# Fitting a nanobody to the loops and helices of FliW

This site on the flagellar assembly protein FliW posed a mixed chemical problem. Aliphatic and aromatic side chains lay beside charged groups and loops with exposed backbone, so a nanobody had to cover nonpolar surface without leaving polar atoms stranded from water. All structures and binding effects described here were computed, and none was measured in a laboratory.

Target sequence: MSAIRFVSPPPGLEPLADFELSPVDGAAGLFTLASAERPEIRLFTLDAERHLPGYSPELPDDRAVELGIETADQAQLLVVVTPSLQGSTVNLLAPVIVNRLTGAALQLVLDDDAFPVRAELAALAGA

Starting nanobody: EVQLVESGGGVVQPGGSLRLSCVASRISFIAIPFAWYRQTPGNQRDWLATIDFFDSTNYADSVKGRFTVSRDNAKNTVYLQMNSLRPEDTALYYCRDVLFGYWGQGTLVTVSS

Computed backbone of the complex, before any changes:
């Protein structure tokens, strides 16, 4: 379990900024991200380094400074999973970037056409 | 609200088999992780098995090769097939909704000669 503090609230979750990132037993690289302020607000997130080889969005320099990230290995890249009846999807357009050392985080909305907001999880993870 | 109901527990001889079921309401089982745990008196709940978003399964070393987790999304049911049961497998068995942390009431498994 790791404390996460968003430097600004994730889009759609204003004003929530304090979260807890908890590993899922028996599912390496899968985490729950739960609001410390409103515990009923809970999301699944996947570690992209483990589960999405080839997904390597650029972190703009001003965002890296805001997060206190000085080297690439300090950055943890998470993508939000949306469960659904049609199959679960991941948001590749807006990853969550976490400073591994401090827990500072932001949800970065990438430039359009780079990645879809609803990518089919089963197709991506099988690669 | 999510309700989880475990069933299929009972008394079995060493070397025997049981299949546990966990029926859930209000949850899409399509790619939602579920996990099985067990607990003996005076001890913490021990993780046993997880089925994840990819239908991949992982097991605690103590049960690997003997237990199999599966699910049937049409029936909103997660299963734990337990083979080659040993006296140390005697416990109260729980399924868990991993996202919200809900627990079922548990189903008792007793392995004795």
């Amino acid at each position: 379990m790791s404390a996460i503090r968003f430097v600004s609230p994730p889009p759609g979750l204003e004003p929530l900024a304090d979260f807890e990132l908890s590993p899922v037993d028996g599912a390496a690289g899968l985490f729950t991200l739960a609001s410390a302020e409103r515990p009923e607000i809970r999301l699944f997130t996947l570690d992209a380094e483990r589960h999405l080889p080839g997904y390597s969005p650029e972190l703009p320099d001003d965002r890296a400074v805001e997060l206190g990230i000085e080297t690439a290995d300090q950055a943890q890249l998470l993508v939000v999973v949306t469960p659904s009846l049609q199959g679960s999807t991941v948001n590749l357009l807006a990853p969550v970037i976490v400073n591994r050392l401090t827990g500072a985080a932001l949800q970065l909305v990438l430039d359009d056409d780079a990645f879809p907001v609803r990518a089919e999880l089963a197709a991506l993870a099988g690669a | 609200e999510v309700q989880l109901v475990e069933s299929g527990g009972g008394v079995v001889q060493p070397g025997g088999s049981l299949r546990l079921s966990c029926v859930a309401s209000r949850i899409s089982f399509i790619a939602i992780p579920f996990a099985w745990y067990r607990q003996t008196p005076g001890n913490q709940r021990d993780w046993l098995a997880t089925i994840d978003f990819f239908d991949s399964t992982n097991y605690a070393d103590s049960v690997k090769g003997r237990f199999t987790v599966s699910r049937d999304n049409a029936k909103n049911t997660v299963y734990l097939q337990m083979n080659s049961l040993r006296p140390e497998d005697t416990a109260l068995y729980y399924c868990r909704d991993v996202l919200f942390g809900y627990w079922g009431q548990g189903t008792l498994v007793t392995v004795s000669s």

Numbering runs sequentially along each chain and follows no antibody scheme. All mutations were in the binder, and target residues are always identified as such.

In the starting model, binder F53 in CDR2 lay against target L30, F44, V81 and L121, while binder L99 and F100 in CDR3 sat by target R42. Binder Y37, T50 and N58 hydrogen-bonded to the target loop at D25 and G26.

## The nonpolar patch around target F44

Trial 1 introduced S28E+F53W, and the variant was predicted to bind far more weakly than the start. S28 in CDR1 had only grazed target L85, whereas F53 had occupied the nonpolar patch. No reliable pose emerged. The larger indole may not have fitted, but its effect could not be separated from that of the new charge. The start remained the running best.

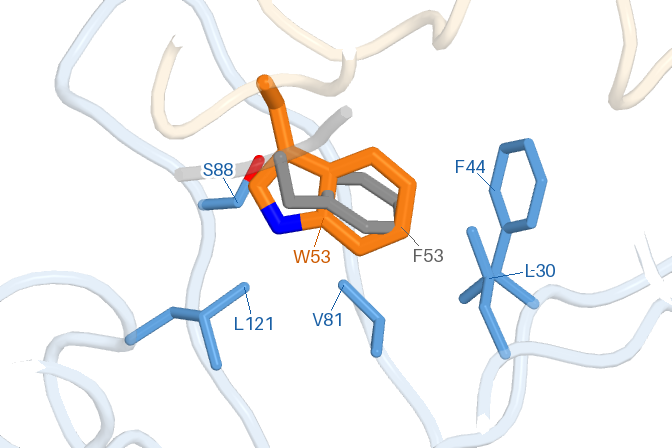
F53W laid onto the earlier pose, with the old side chain gray, the new one orange, and target L30, F44, V81, S88 and L121 blue. Each close-up shows one of several predicted models, with close polar atoms joined by dashes; some don't hold up in repeat predictions, and the text doesn't count them.

Trial 2, S56E+L99F+F100L, was predicted to strengthen binding and became the running best. The pose shifted. L99 had contacted target R42, L43 and F44, but F99 settled among target L30, F44, V81, P83, S88 and L121, taking over much of the surface that binder F53 had covered. Position 100 moved from target R42 to target P83, S84 and L85. In CDR2, where S56 had lacked a steady partner, E56 formed a salt bridge with target R50.

Binder I30 and A31 also reached the target helix around A122, while binder Y37 lost its hydrogen bond. Ring burial and charge pairing were both plausible contributors, though no mutation could be credited alone.

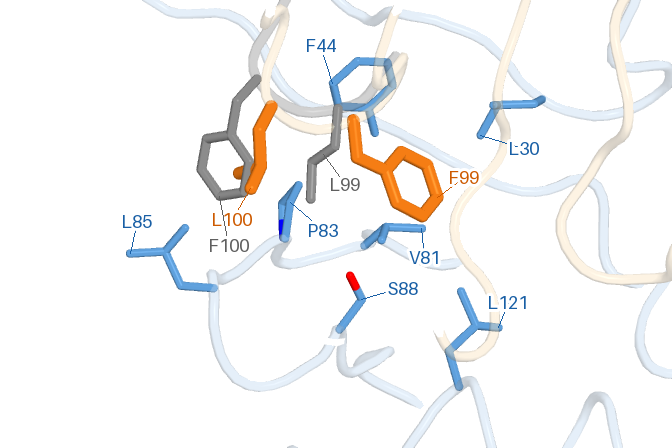
L99F+F100L, with the old binder laid onto the new pose, near target L30, F44, V81, P83, L85 and L121.

## The target's L85 loop and L121 helix

In trial 3, S28I+F53P+V98L was expected to hurt greatly and was not kept. F53 had by then come to rest on target L46, H51 and L121. S28 had only brushed the target's L85 loop, and V98 in CDR3 had scarcely reached target V24 and F44. The variant could not be placed with confidence, so its contacts offered no explanation.

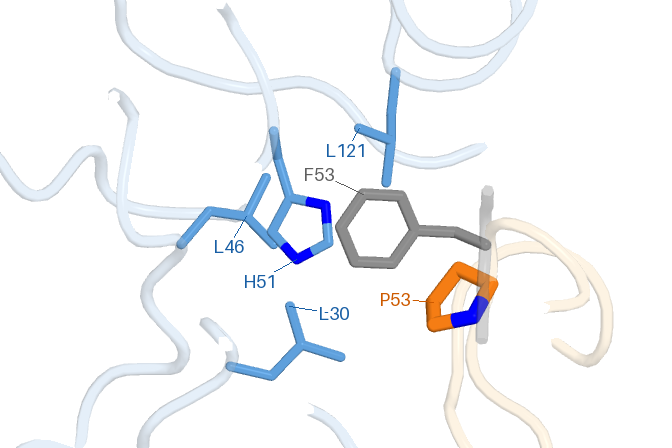
F53P beside target L30, L46, H51 and L121.

Trial 4 combined S28N+V98L and was predicted to bind more tightly, making it the running best. Both marginal contacts became substantial. N28 made a backbone-to-backbone hydrogen bond with target L85, bonded to the backbone of target Q86, and lay against target Q86 and G87. The longer L98 reached target V24. Among other changes, binder I27 met target L85, and binder Y37 regained its bond to target D25. A small polar group probably suited the exposed loop backbone, although the leucine may have shared in the gain.

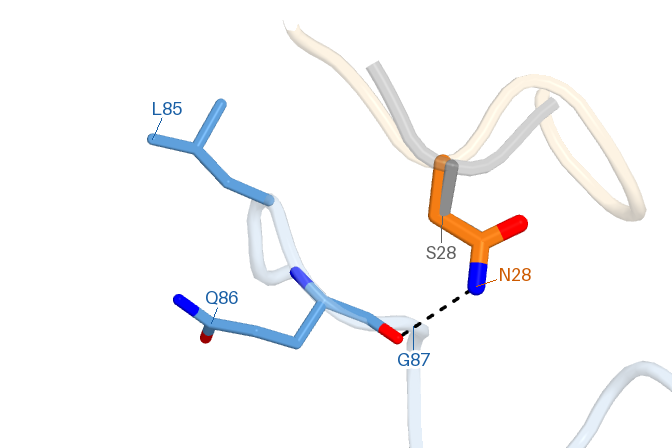
S28N next to target L85, Q86 and G87.

Trial 5, N28T, was predicted to leave binding about unchanged, and N28 stayed. Threonine preserved the backbone pairing with target L85, hydrogen-bonded to the backbone of target L85 and Q86, and still touched target Q86 and G87. A small hydroxyl-bearing side chain apparently served as well as the amide.

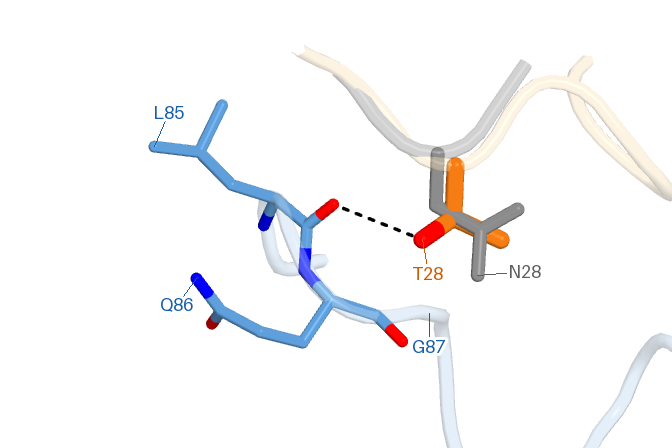
N28T next to target L85, Q86 and G87.

Trial 6 made F53P alone, and the result was expected to be a stronger binder, so it was carried forward. Proline kept the contact with target L121 but gave up target L46. Meanwhile binder P33 gained target L30, and binder D52 gained target A27. The compact, rigid residue may have helped the neighbouring loops seat.

This design differed from the trial 3 variant only in having asparagine instead of isoleucine at position 28. That pointed to I28, whose side chain cannot hydrogen-bond, as the earlier liability.

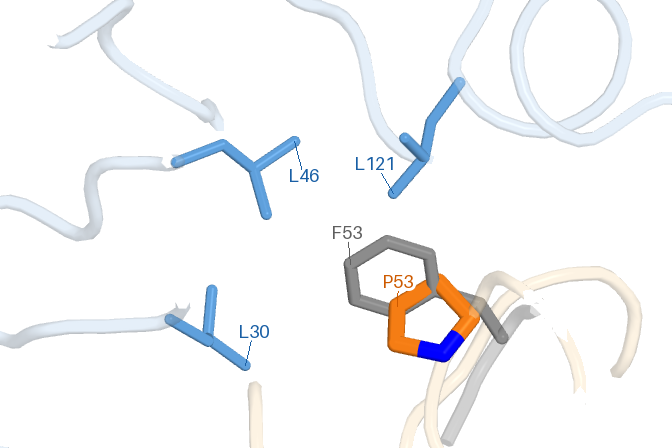
F53P with target L30, L46 and L121.

## Where CDR2 and CDR3 meet the target

Trial 7, F54Y+L100P, was predicted to bind far worse than the running best and was dropped. F54 in CDR2 had nestled among target L46, H51, L121 and A125, and L100 had covered target P83 and L85. No dependable pose was found. A buried hydroxyl or a proline-distorted CDR3 could each have been responsible.

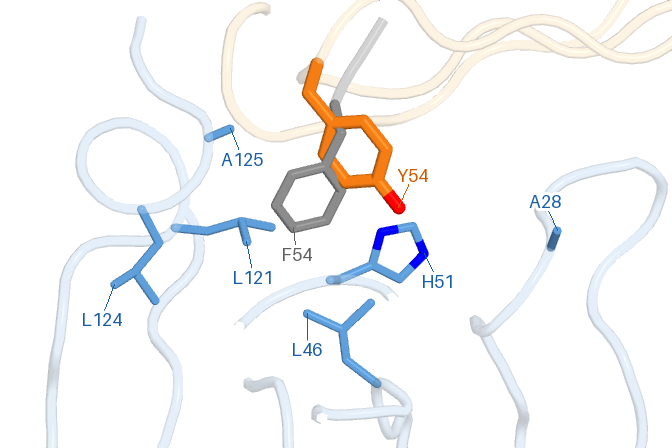
F54Y laid onto the earlier pose, among target L46, H51, L121, L124 and A125.

In trial 8, F99Y alone was predicted to weaken binding sharply, so F99 stayed. Tyrosine still touched target L30, F44, P83 and L121 but lost target V81 and S88. Since only a hydroxyl had been added, this largely nonpolar pocket probably lacked either the room or a suitable partner for it.

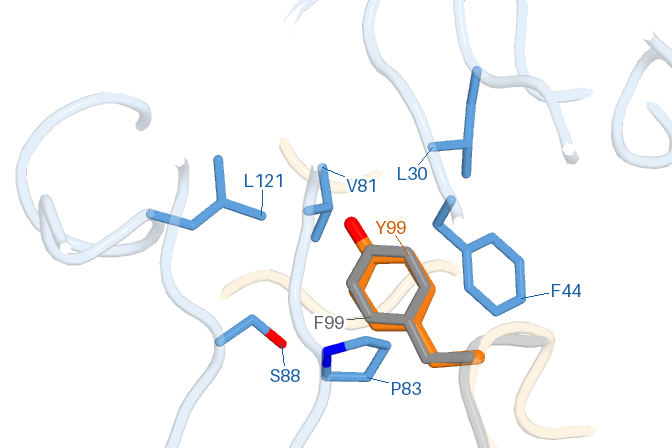
F99Y among target L30, F44, V81, P83, S88 and L121.

## The target's D25 loop and the rim of the site

With P33L in CDR1, trial 9 was expected to bind about as well as the running best, which kept its proline. Leucine retained target L30 and added target V24, but binder L98 lost that same valine, and binder I27 and T50 also gave up packing contacts. The larger side chain seemed merely to redistribute the packing.

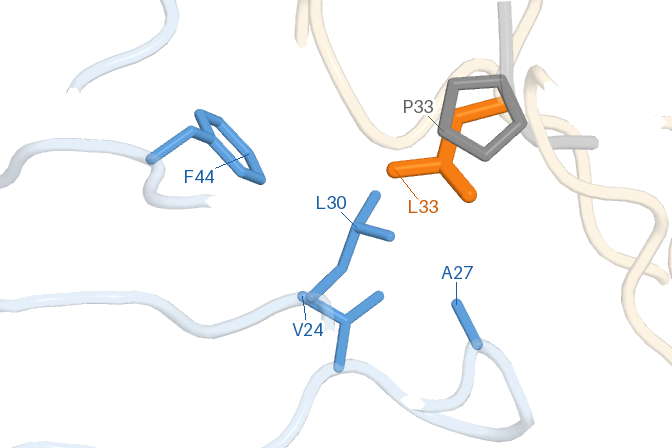
P33L near target V24, A27, L30 and F44.

Trial 10, R26K+T50Y, was predicted to bind much more weakly and was set aside. Either residue at CDR1 position 26 only skimmed target L85. In CDR2, Y50 still lay on target G26 and A27 but lacked threonine's hydrogen bond to the backbone of target D25, and binder A31 and D52 each lost a contact. Replacing a short hydrogen-bonding group with a bulky ring seemed the likelier cause, though it was not tested alone.

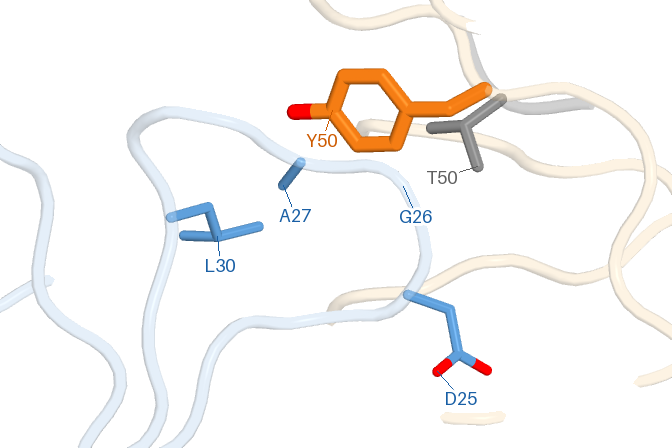
T50Y beside target D25, G26, A27 and L30.

Trial 11 brought N28Q+A31L, which was expected to give a much weaker binder and was not adopted. Q28 kept the backbone pairing with target L85 but lost the bond to the backbone of target Q86. In the same loop, A31 had touched target L121 and A122, whereas L31 touched target A122 and A125, and binder I30 and P53 lost their contacts with that helix. Glutamine may have overreached, or leucine may have wedged the surfaces apart.

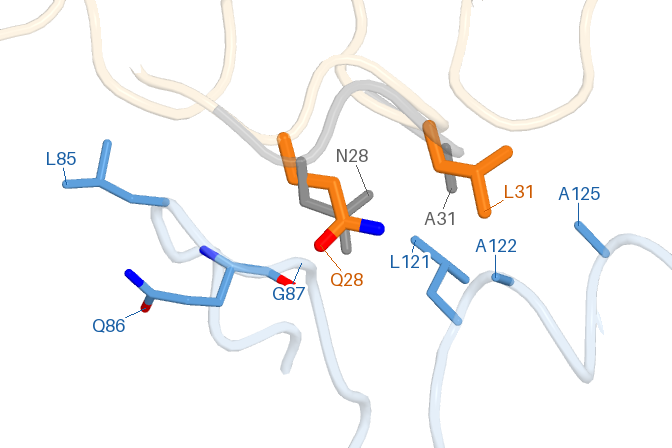
N28Q+A31L with target L85, Q86, G87, L121, A122 and A125.

Trial 12, D52S+L100F, was expected neither to help nor to hurt appreciably, and the running best stood. Serine loosened the CDR2 contact with target A27. F100 kept target P83 and L85 and added target S84, while binder F99 lost target S88. Both positions appeared tolerant, although opposing effects could have cancelled.

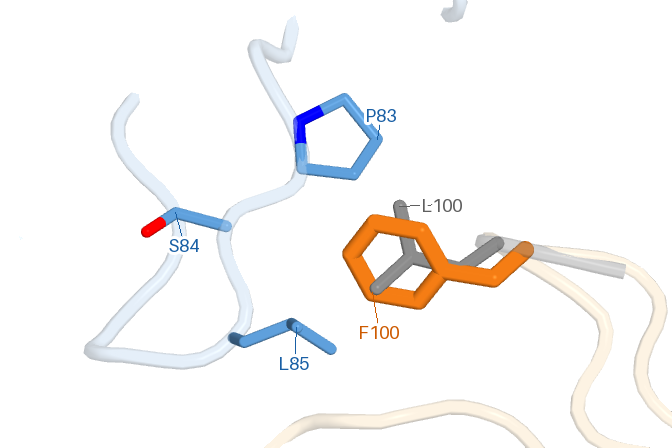
L100F against target P83, S84 and L85.

## The central pocket and its flanks

In trial 13, T50S+F54W+F99K was predicted to bind far worse and was discarded. No trustworthy pose remained. T50 had bonded to the target's D25 loop, F54 had lain between the target helices, and F99 had filled the pocket at target F44. Burying a lysine charge there was a plausible penalty, but the other mutations could also have contributed.

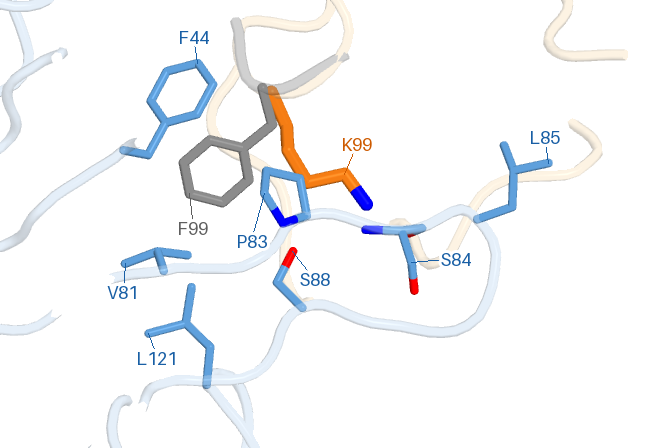
F99K laid onto the earlier pose, near target F44, V81, P83, S88 and L121.

Trial 14, I27Y+N28F+F54V, was expected to hurt severely, leaving the running best in place. I27 had rested on target L85, N28 had bonded to that loop, and F54 had spanned target H51 and L121. The variant had no well-defined pose, so crowding in CDR1, loss of the amide and an underfilled space at position 54 all remained conjectures.

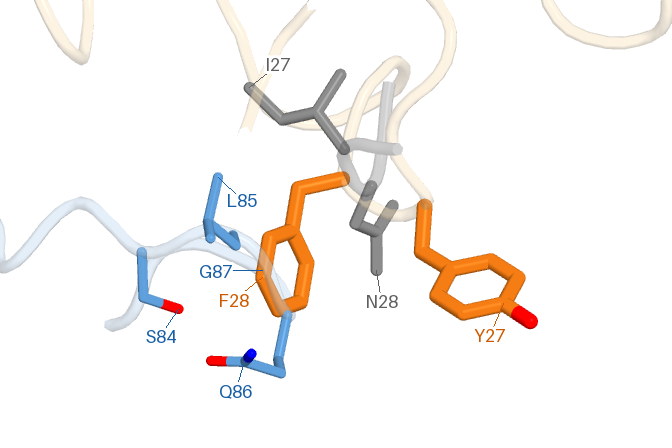
I27Y+N28F laid onto the earlier pose, beside target S84, L85, Q86 and G87.

Trial 15 paired F99L+Y102W, was predicted to bind more weakly, and was not retained. L99 held target L30, F44 and P83 but no longer reached target V81, S88 or L121. Further along CDR3, Y102 had grazed target L85, and W102 found no steady partner. Incomplete filling of the pocket was the simplest reading, though the leucine was not isolated.

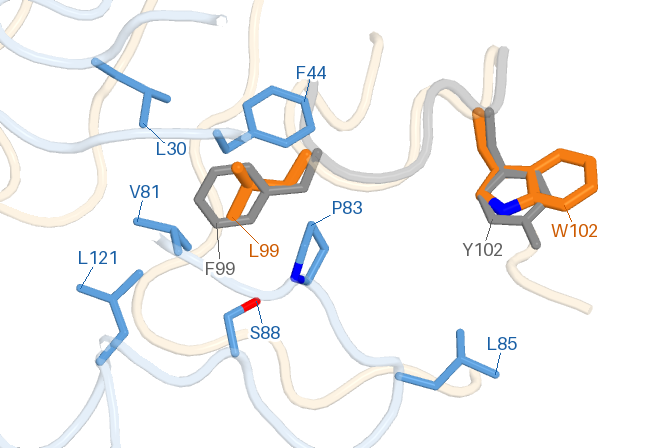
F99L+Y102W with target L30, F44, V81, P83, L85, S88 and L121.

Trial 16, L98Y+F99Y+L100F, was predicted to weaken binding greatly and was not carried forward. The pose shifted. Where L98 had simply touched target V24, Y98 added hydrogen bonds to target D25 and, through its own backbone, to target R42. However, Y99 retained only target F44 and P83, F100 left the target's L85 loop, and binder N28 lost its hold on target Q86. The new bonds apparently did not repay those losses, consistent with the result for F99Y alone.

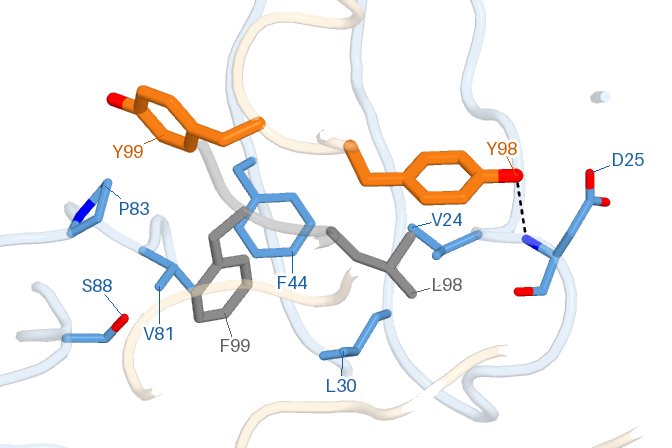
L98Y+F99Y with target V24, D25, L30, F44, V81, P83 and S88.

## The whole interface

The best design overall came from trial 6. It carried S28N+F53P+S56E+V98L+L99F+F100L, had a confidently modelled interface, and was predicted to bind far more tightly than the start.

Final nanobody: EVQLVESGGGVVQPGGSLRLSCVASRINFIAIPFAWYRQTPGNQRDWLATIDPFDETNYADSVKGRFTVSRDNAKNTVYLQMNSLRPEDTALYYCRDLFLGYWGQGTLVTVSS

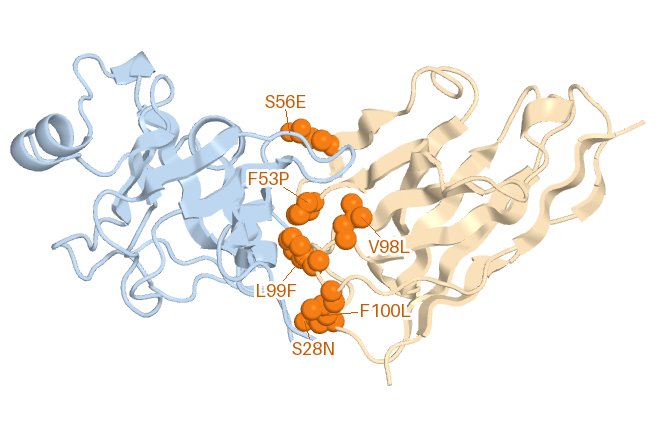
The final complex, with FliW pale blue, the nanobody pale orange, and side chains that differ from the start as orange spheres.

The predictions favored a nonpolar core with short polar anchors around it. Binder position 99 was best served by phenylalanine, set among target L30, F44, V81, P83 and L121. Around it, binder F54 bridged the target helices, compact A31 and P53 met target L121, and binder L98 and L100 covered target V24 and P83, respectively. At the edges, the favored designs had asparagine or threonine at binder position 28 for the backbone of the target's L85 loop. They also kept binder Y37, T50 and N58 bonded to the target's D25 loop, and binder E56 paired with target R50.

Binder positions 33, 52 and 100 appeared to allow some variation. The predictions argued most directly against tyrosine at 99 and isoleucine at 28. With less certainty, because those mutations came in combinations, they also disfavored a charged or smaller residue at 99, added bulk at 28, 31 or 50, and replacement of F54.